# Designing a minibinder against a RelE/ParE toxin

A tyrosine stands on one helix of this bacterial target, a type II toxin-antitoxin system RelE/ParE family toxin. Nearby lie a tryptophan on a strand and a second helix lined with glutamates. A 63-residue minibinder is modelled against this surface.

Target sequence: MQIRWLPSAAEDLEGIHEYLSSNHPNYAARTIRAIYEAVQGLRRFPYRGRPTSEPGVRVMQLPRSPYLIFYRLHEGAIEVLYIRHGAQDNPL

Starting binder: MSERAERVWRRAERRLRRAGKSPEAIRRARAEFERIVSGRDDDEDEDYIARAGYIIAISIFLG

Predicted starting complex, target first:
């Protein structure tokens, strides 16, 4: 199953990396790795995330990070839609 | 892969080589980069996808 990063999700990833590199540099690479690995895991377990109120959109929380990954299954692909910070209501 | 994505990859590759990563590690990083950018080929999306690919490659393979 193919994974496609929508522009909004890619932009969110860049923003997270920029924020962490400036403010929490010891965690930046580790956090990006965790996000990427969680997204890749959807290839085996595409329904791991829970449904949201938005039809077709599911959300997955990382086990040791406050980030929430929003995605959908579309035409046999996993589309990563956006990434939100769940604990602080931070746009990054 | 587009010419722009290839230029971004070469920047990642140079960093990995300077850090002493093996040819095998660099091949794996390239494969992951290609996996990320191959999902989008719209001109409007190319810059964001290539930058995301760079960030992921460096984060995973350089640390």
């Amino acid at each position: 199953m193919q994974i496609r990063w929508l522009p909004s999700a890619a932009e969110d990833l860049e923003g997270i990396h920029e924020y962490l590199s400036s403010n929490h540099p010891n965690y930046a690479a580790r956090t990006i790795r965790a996000i990427y690995e969680a997204v890749q895991g959807l290839r085996r377990f595409p329904y791991r995330g829970r449904p949201t109120s938005e039809p077709g959109v599911r959300v997955m929380q990382l086990p040791r990070s406050p980030y929430l990954i929003f995605y959908r299954l579309h035409e046999g692909a996993i589309e990563v839609l956006y990434i939100r910070h769940g604990a602080q209501d931070n746009p990054l | 892969m587009s010419e722009r994505a290839e230029r971004v990859w070469r920047r990642a590759e140079r960093r990995l080589r300077r850090a002493g990563k093996s040819p095998e590690a660099i091949r794996r990083a390239r494969a992951e980069f290609e996996r990320i950018v191959s999902g989008r080929d719209d001109d409007e999306d190319e810059d964001y996808i290539a930058r995301a690919g760079y960030i992921i490659a460096i984060s995973i393979f350089l640390g």

All structures and outcomes here are computed, and none comes from an experiment. Each round mutates the binder and compares the result with the baseline, the best design so far.

1. What does I36T + R51Y do? Prediction: affinity falls steeply. The binder's Ile36, on helix 2, rests against the target's Tyr36, while Arg51, on helix 3, forms a salt bridge with the target's Glu14. The variant cannot be placed reliably. Losing either the hydrophobic contact or the charge pair could be responsible.

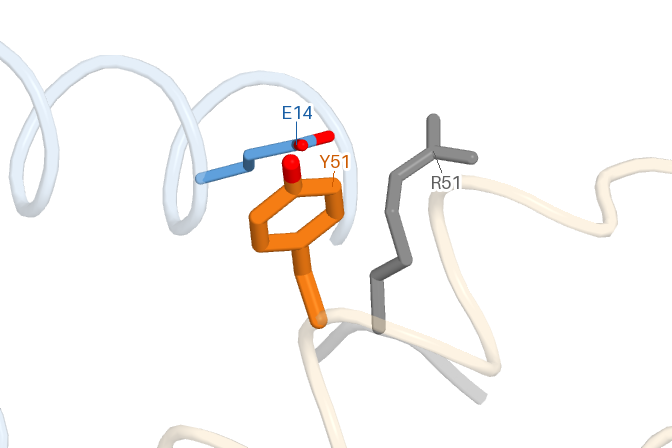
R51Y near the target's Glu14, with the variant laid onto the earlier pose (old side chain gray, new one orange, target residues blue). Dashes in these pictures mark polar contacts in a single prediction; the description keeps to bonds found in a majority of the models.

2. How does I55L fare? Prediction: it is expected to be a weaker binder. Ile55, on helix 3, lies against the target's Glu14, His17 and Ile32. Leucine keeps Glu14 and His17 but loses Ile32, suggesting that the position of the side chain's branch matters here.

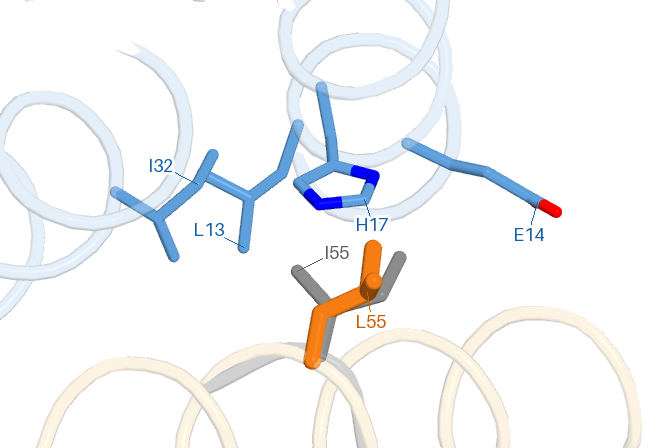
I55L with the target's Leu13, Glu14, His17 and Ile32.

3. What about D41R? Prediction: affinity rises. Asp41, in the loop between helices 2 and 3, has no lasting contact with the target. Arginine forms a salt bridge with the target's Glu79, a plausible source of the gain, and the binder's Glu44 settles against the target's Pro7. D41R joins the baseline.

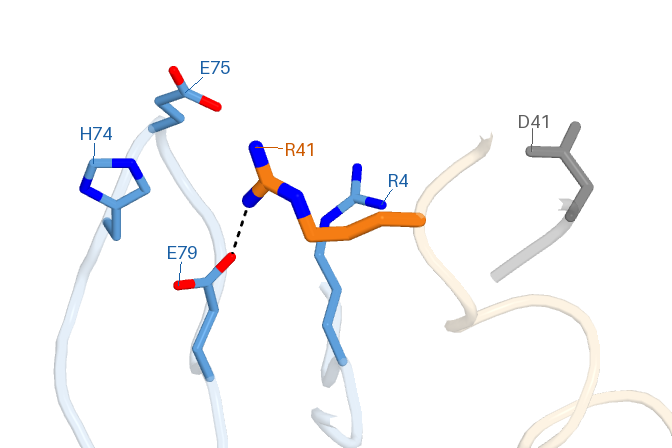
D41R with the target's Arg4, His74, Glu75 and Glu79, the old binder laid onto the new pose.

4. What follows from E32M + I60D? Prediction: a large loss. The binder's Glu32, on helix 2, hydrogen-bonds to the target's Tyr36, and Ile60, on helix 3, covers the target's Arg33 and Tyr36. No dependable complex emerges. Methionine cannot reproduce that hydrogen bond, and aspartate puts charge into a nonpolar contact, so both are suspects.

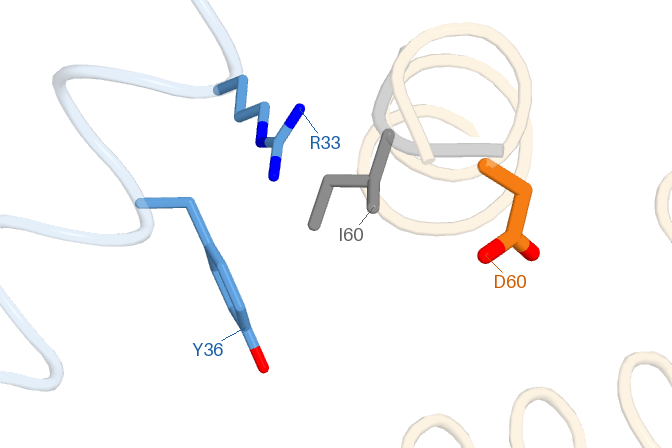
I60D beside the target's Arg33 and Tyr36.

5. What is the effect of I36A? Prediction: it is expected to reduce affinity sharply. Alanine gives up the isoleucine's contact with the target's Tyr36 and only grazes Trp5. The binder's Arg41 also loses its salt bridge. A methyl group is probably too short to reach the tyrosine.

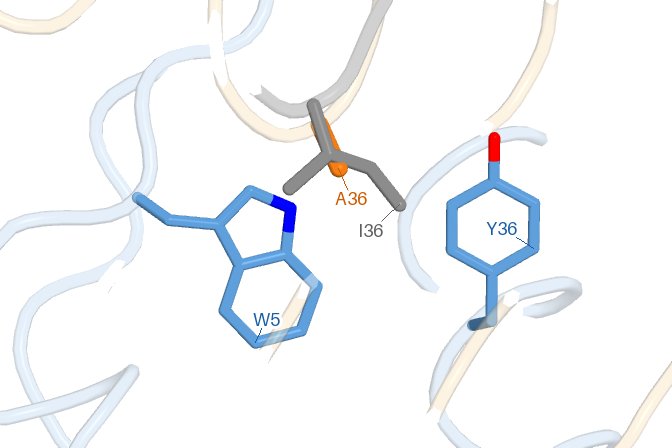
I36A with the target's Trp5 and Tyr36.

6. How does I49F compare? Prediction: affinity falls. Ile49, on helix 3, touches the target's Trp5, whereas phenylalanine spreads over Trp5, Leu6, Pro7 and Ala10. The binder's Gly39 and Arg41 also pick up the target's Arg4. These added contacts do not explain the loss, though the ring may fit awkwardly.

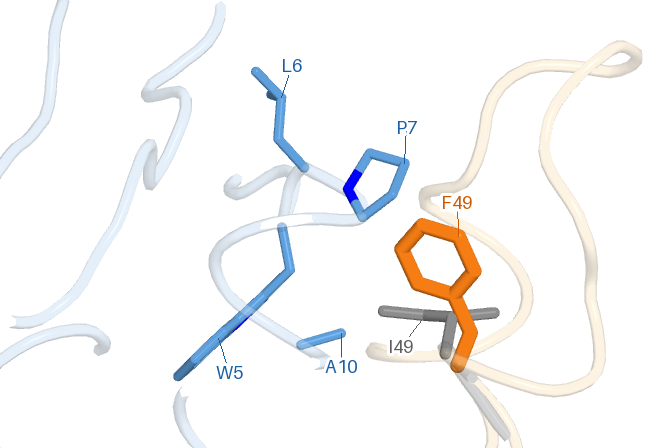
I49F among the target's Trp5, Leu6, Pro7 and Ala10.

7. What happens with I60A? Prediction: the mutation is damaging. Alanine still meets the target's Arg33 but no longer reaches Tyr36. The binder's Ile36 slips off that tyrosine too, while Ile56 gains the target's Trp5. Leaving the tyrosine less covered is the likely cost.

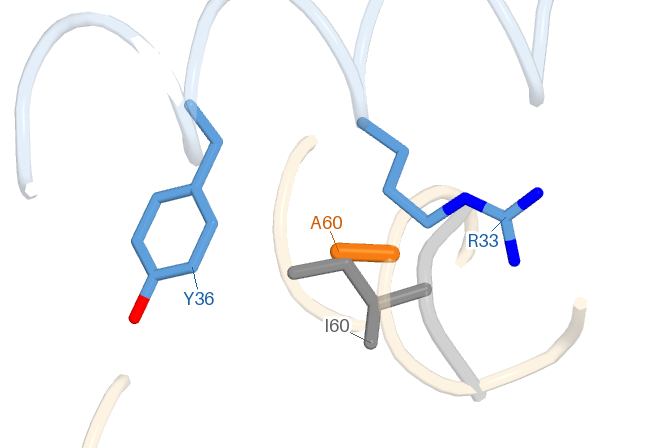
I60A next to the target's Arg33 and Tyr36.

8. Where does I49R + S59A lead? Prediction: to a much weaker binder. Arginine only brushes the target's Trp5. On the same helix, Ala59 keeps serine's contacts with the target's Ala29 and Ile32 and adds a backbone hydrogen bond to Arg33. The binder's Arg40 now sits near the target's Arg4, a repulsive pairing. Misplaced charge may be the problem, but the mutations are not separated.

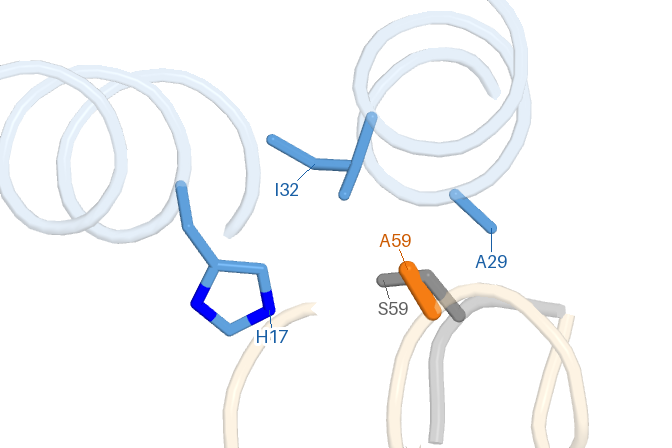
S59A with the target's His17, Ala29 and Ile32.

9. What does D45E + I49V bring? Prediction: a gain in affinity. Asp45, on helix 3, has no steady partner in the baseline, but the longer glutamate pairs with the target's Arg4 and rests on Pro7. Valine sits more lightly than isoleucine, skimming the target's Trp5 and Ala10. The binder's Arg41 trades its salt bridge for a hydrogen bond to the Trp5 backbone. Either mutation may contribute, and both are carried forward.

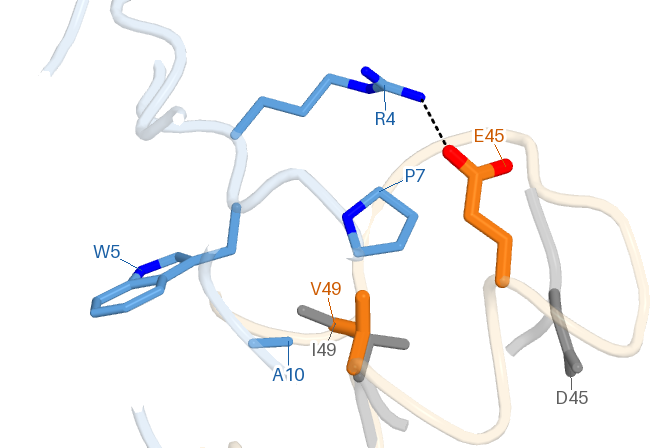
D45E + I49V with the target's Arg4, Trp5, Pro7 and Ala10.

10. What does G39Q change? Prediction: affinity drops sharply. The binder's loop residue Gly39 makes no steady contact, while glutamine reaches the target's Gln2 and Ile3. The binder's Arg41 loses its hydrogen bond to the target's Trp5 and leans on Arg4 instead. The loop may need a backbone shape that glycine adopts most easily.

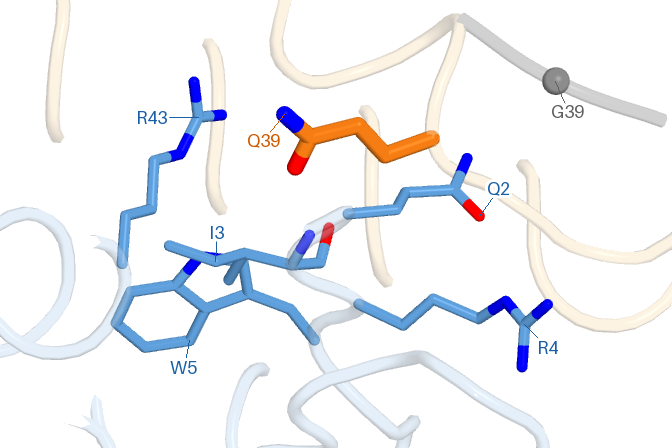
G39Q with the target's Gln2, Ile3, Arg4, Trp5 and Arg43, the old binder laid onto the new pose.

11. How does E32S + I36F perform? Prediction: the pair is expected to reduce affinity. Serine preserves the hydrogen bond to the target's Tyr36 but not glutamate's packing, and phenylalanine contacts the target's Trp5 in place of Tyr36. Arg41 again loses its hydrogen bond. Both mutations uncover the tyrosine, which plausibly explains the result.

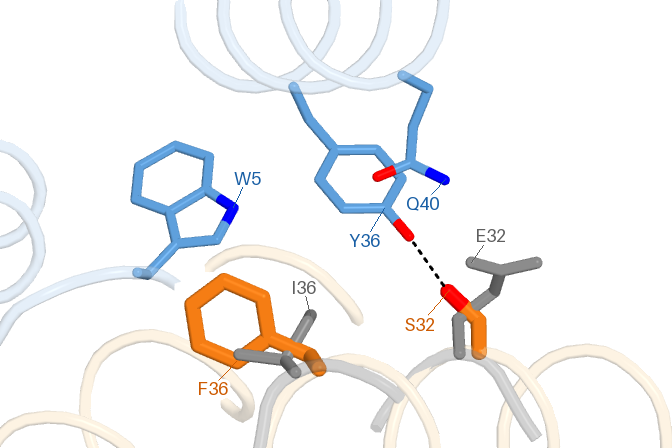
E32S + I36F with the target's Trp5, Tyr36 and Gln40.

12. What comes of Y48R + I55R? Prediction: a severe loss. Tyr48, on helix 3, lies over the target's Pro7 and Glu11, and Ile55 reaches the target's Ile32. With both replaced, the binder's position becomes uncertain. Nearby glutamates could suit arginine, but a charge may be unwelcome in the partly hydrophobic site around position 55.

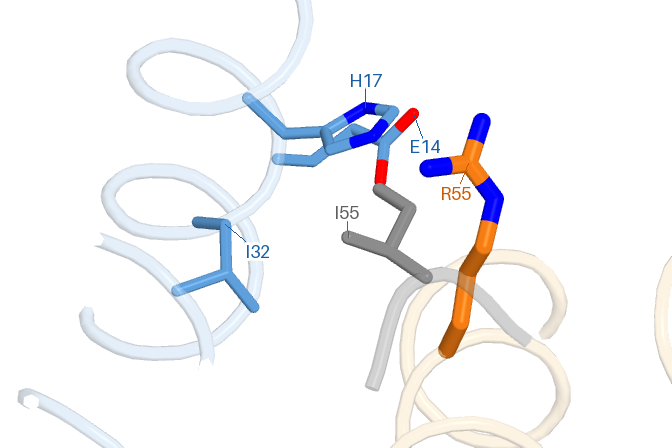
I55R near the target's Glu14, His17 and Ile32.

13. What about S59Y + I60M? Prediction: the pair is highly damaging. Tyrosine keeps serine's contacts, adds hydrogen bonds to the target's His17 and Ser21, and touches Ala28. Methionine, like isoleucine, meets the target's Arg33 and Tyr36. The contacts alone do not account for this outcome.

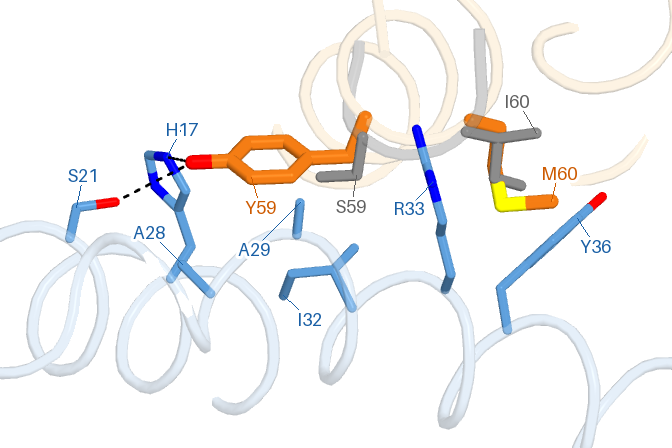
S59Y + I60M with the target's His17, Ser21, Ala28, Ala29, Ile32, Arg33 and Tyr36.

14. How does V49K turn out? Prediction: it is expected to be a far weaker binder. Valine sits lightly by the target's Trp5 and Ala10, and with lysine the model finds no trustworthy arrangement. Together with the phenylalanine and arginine variants, this suggests a site suited to a compact, nonpolar side chain.

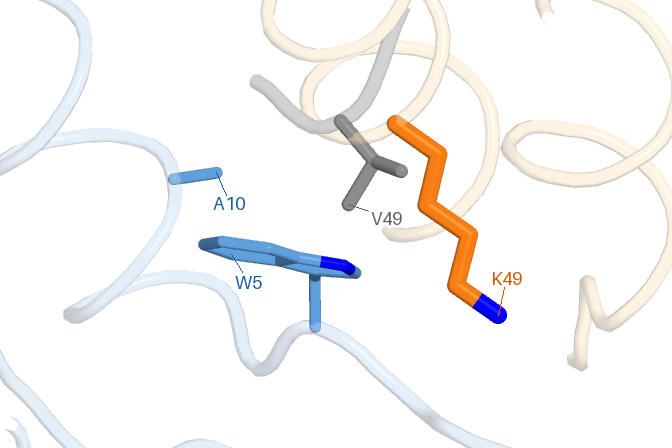
V49K near the target's Trp5 and Ala10.

15. What does R35Q + Y48K do? Prediction: the pair is expected to enhance affinity. Arg35, on helix 2, sits close to the target's like-charged Arg43. Glutamine instead hydrogen-bonds to Arg43 and to the backbone of the target's Ile3. Lys48 keeps tyrosine's contacts with the target's Pro7 and Glu11 and adds a salt bridge to Glu11. Both appear to improve the charge match, though their shares are unknown. Both enter the baseline.

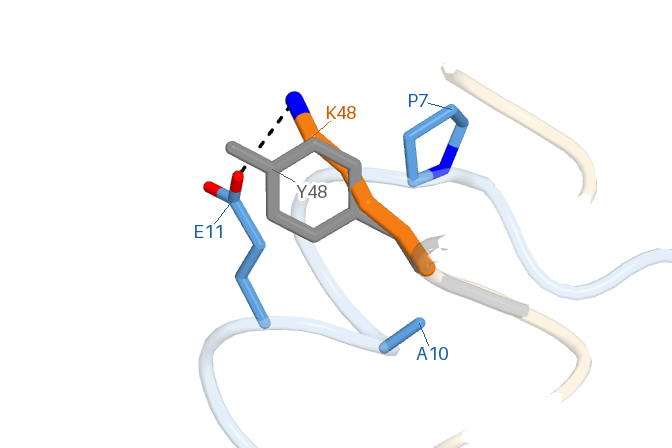
Y48K with the target's Pro7, Ala10 and Glu11.

16. How does G39Q + S59A fare? Prediction: affinity falls a long way. Glutamine touches the target's Arg4, where glycine had no steady partner. Alanine, like serine, contacts the target's Ala29 and Ile32. Round 10 makes the loop mutation the likelier cause.

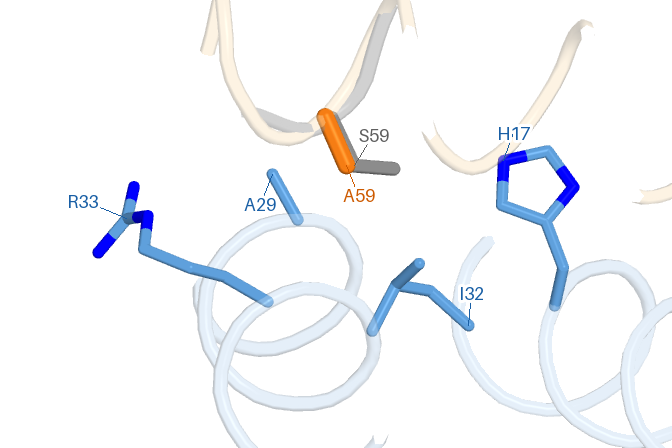
S59A with the target's His17, Ala29, Ile32 and Arg33.

17. What is the effect of I60L? Prediction: a large loss. Leucine retains the contacts with the target's Arg33 and Tyr36 and even adds a backbone hydrogen bond to Arg33. Nothing in these contacts explains the drop, but isoleucine's exact shape may matter.

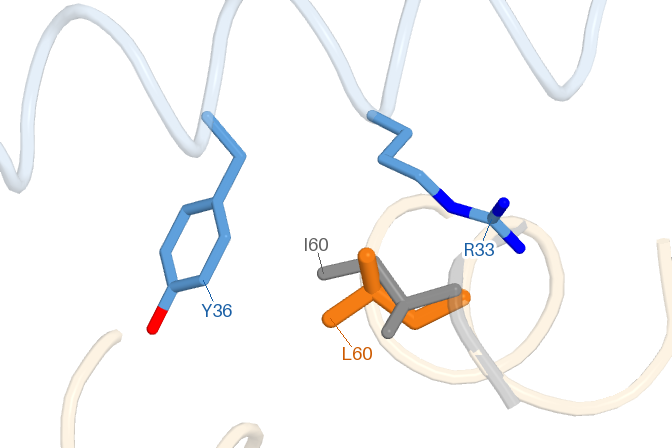
I60L beside the target's Arg33 and Tyr36.

18. What does G39Q alone do on this baseline? Prediction: it is strongly damaging. Glutamine again meets the target's Arg4, and the binder's Ile36 gains Trp5, but Gln35 loses its hydrogen bond to the target's Ile3. Replacing glycine seems to disturb its neighbors. G39Q could thus explain round 16 by itself, leaving the effect of S59A unresolved.

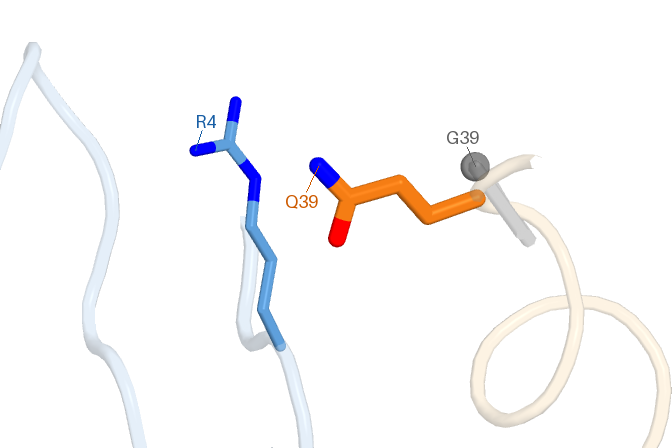
G39Q next to the target's Arg4.

The best design comes from round 15 and carries R35Q + D41R + D45E + Y48K + I49V. It is expected to be a much stronger binder than the starting design, and its interface is modelled with confidence.

Final binder: MSERAERVWRRAERRLRRAGKSPEAIRRARAEFEQIVSGRRDDEEEDKVARAGYIIAISIFLG

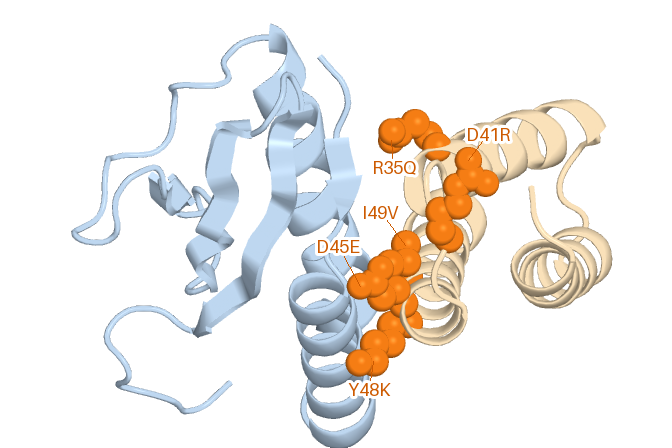
The final complex, with the target pale blue, the binder pale orange and the side chains that differ from the start as orange spheres.

So what does this target want? The predictions favor a well-covered Tyr36, surrounded by the binder's Ile36, Ile56 and Ile60 and hydrogen-bonded by its Glu32. Along helix 3, they favor isoleucine at 55 to reach the target's Ile32 and a compact nonpolar residue at 49. The small Ala52 and Ser59 stay in place against the target's Ala10 and Ala29, respectively.

Around this core, the favored design matches charges: the binder's Lys48 and Arg51 face the target's Glu11 and Glu14, and neutral Gln35 faces the target's Arg43. It also carries Arg41 and Glu45, although their salt bridges do not persist in the final model.

The predictions argue against shrinking the binder's Ile36 or Ile60, swapping Ile55 or Ile60 for leucine, putting a ring or positive charge at 49, and replacing Gly39 with glutamine. Extra contacts alone are a poor guide to predicted affinity at this site.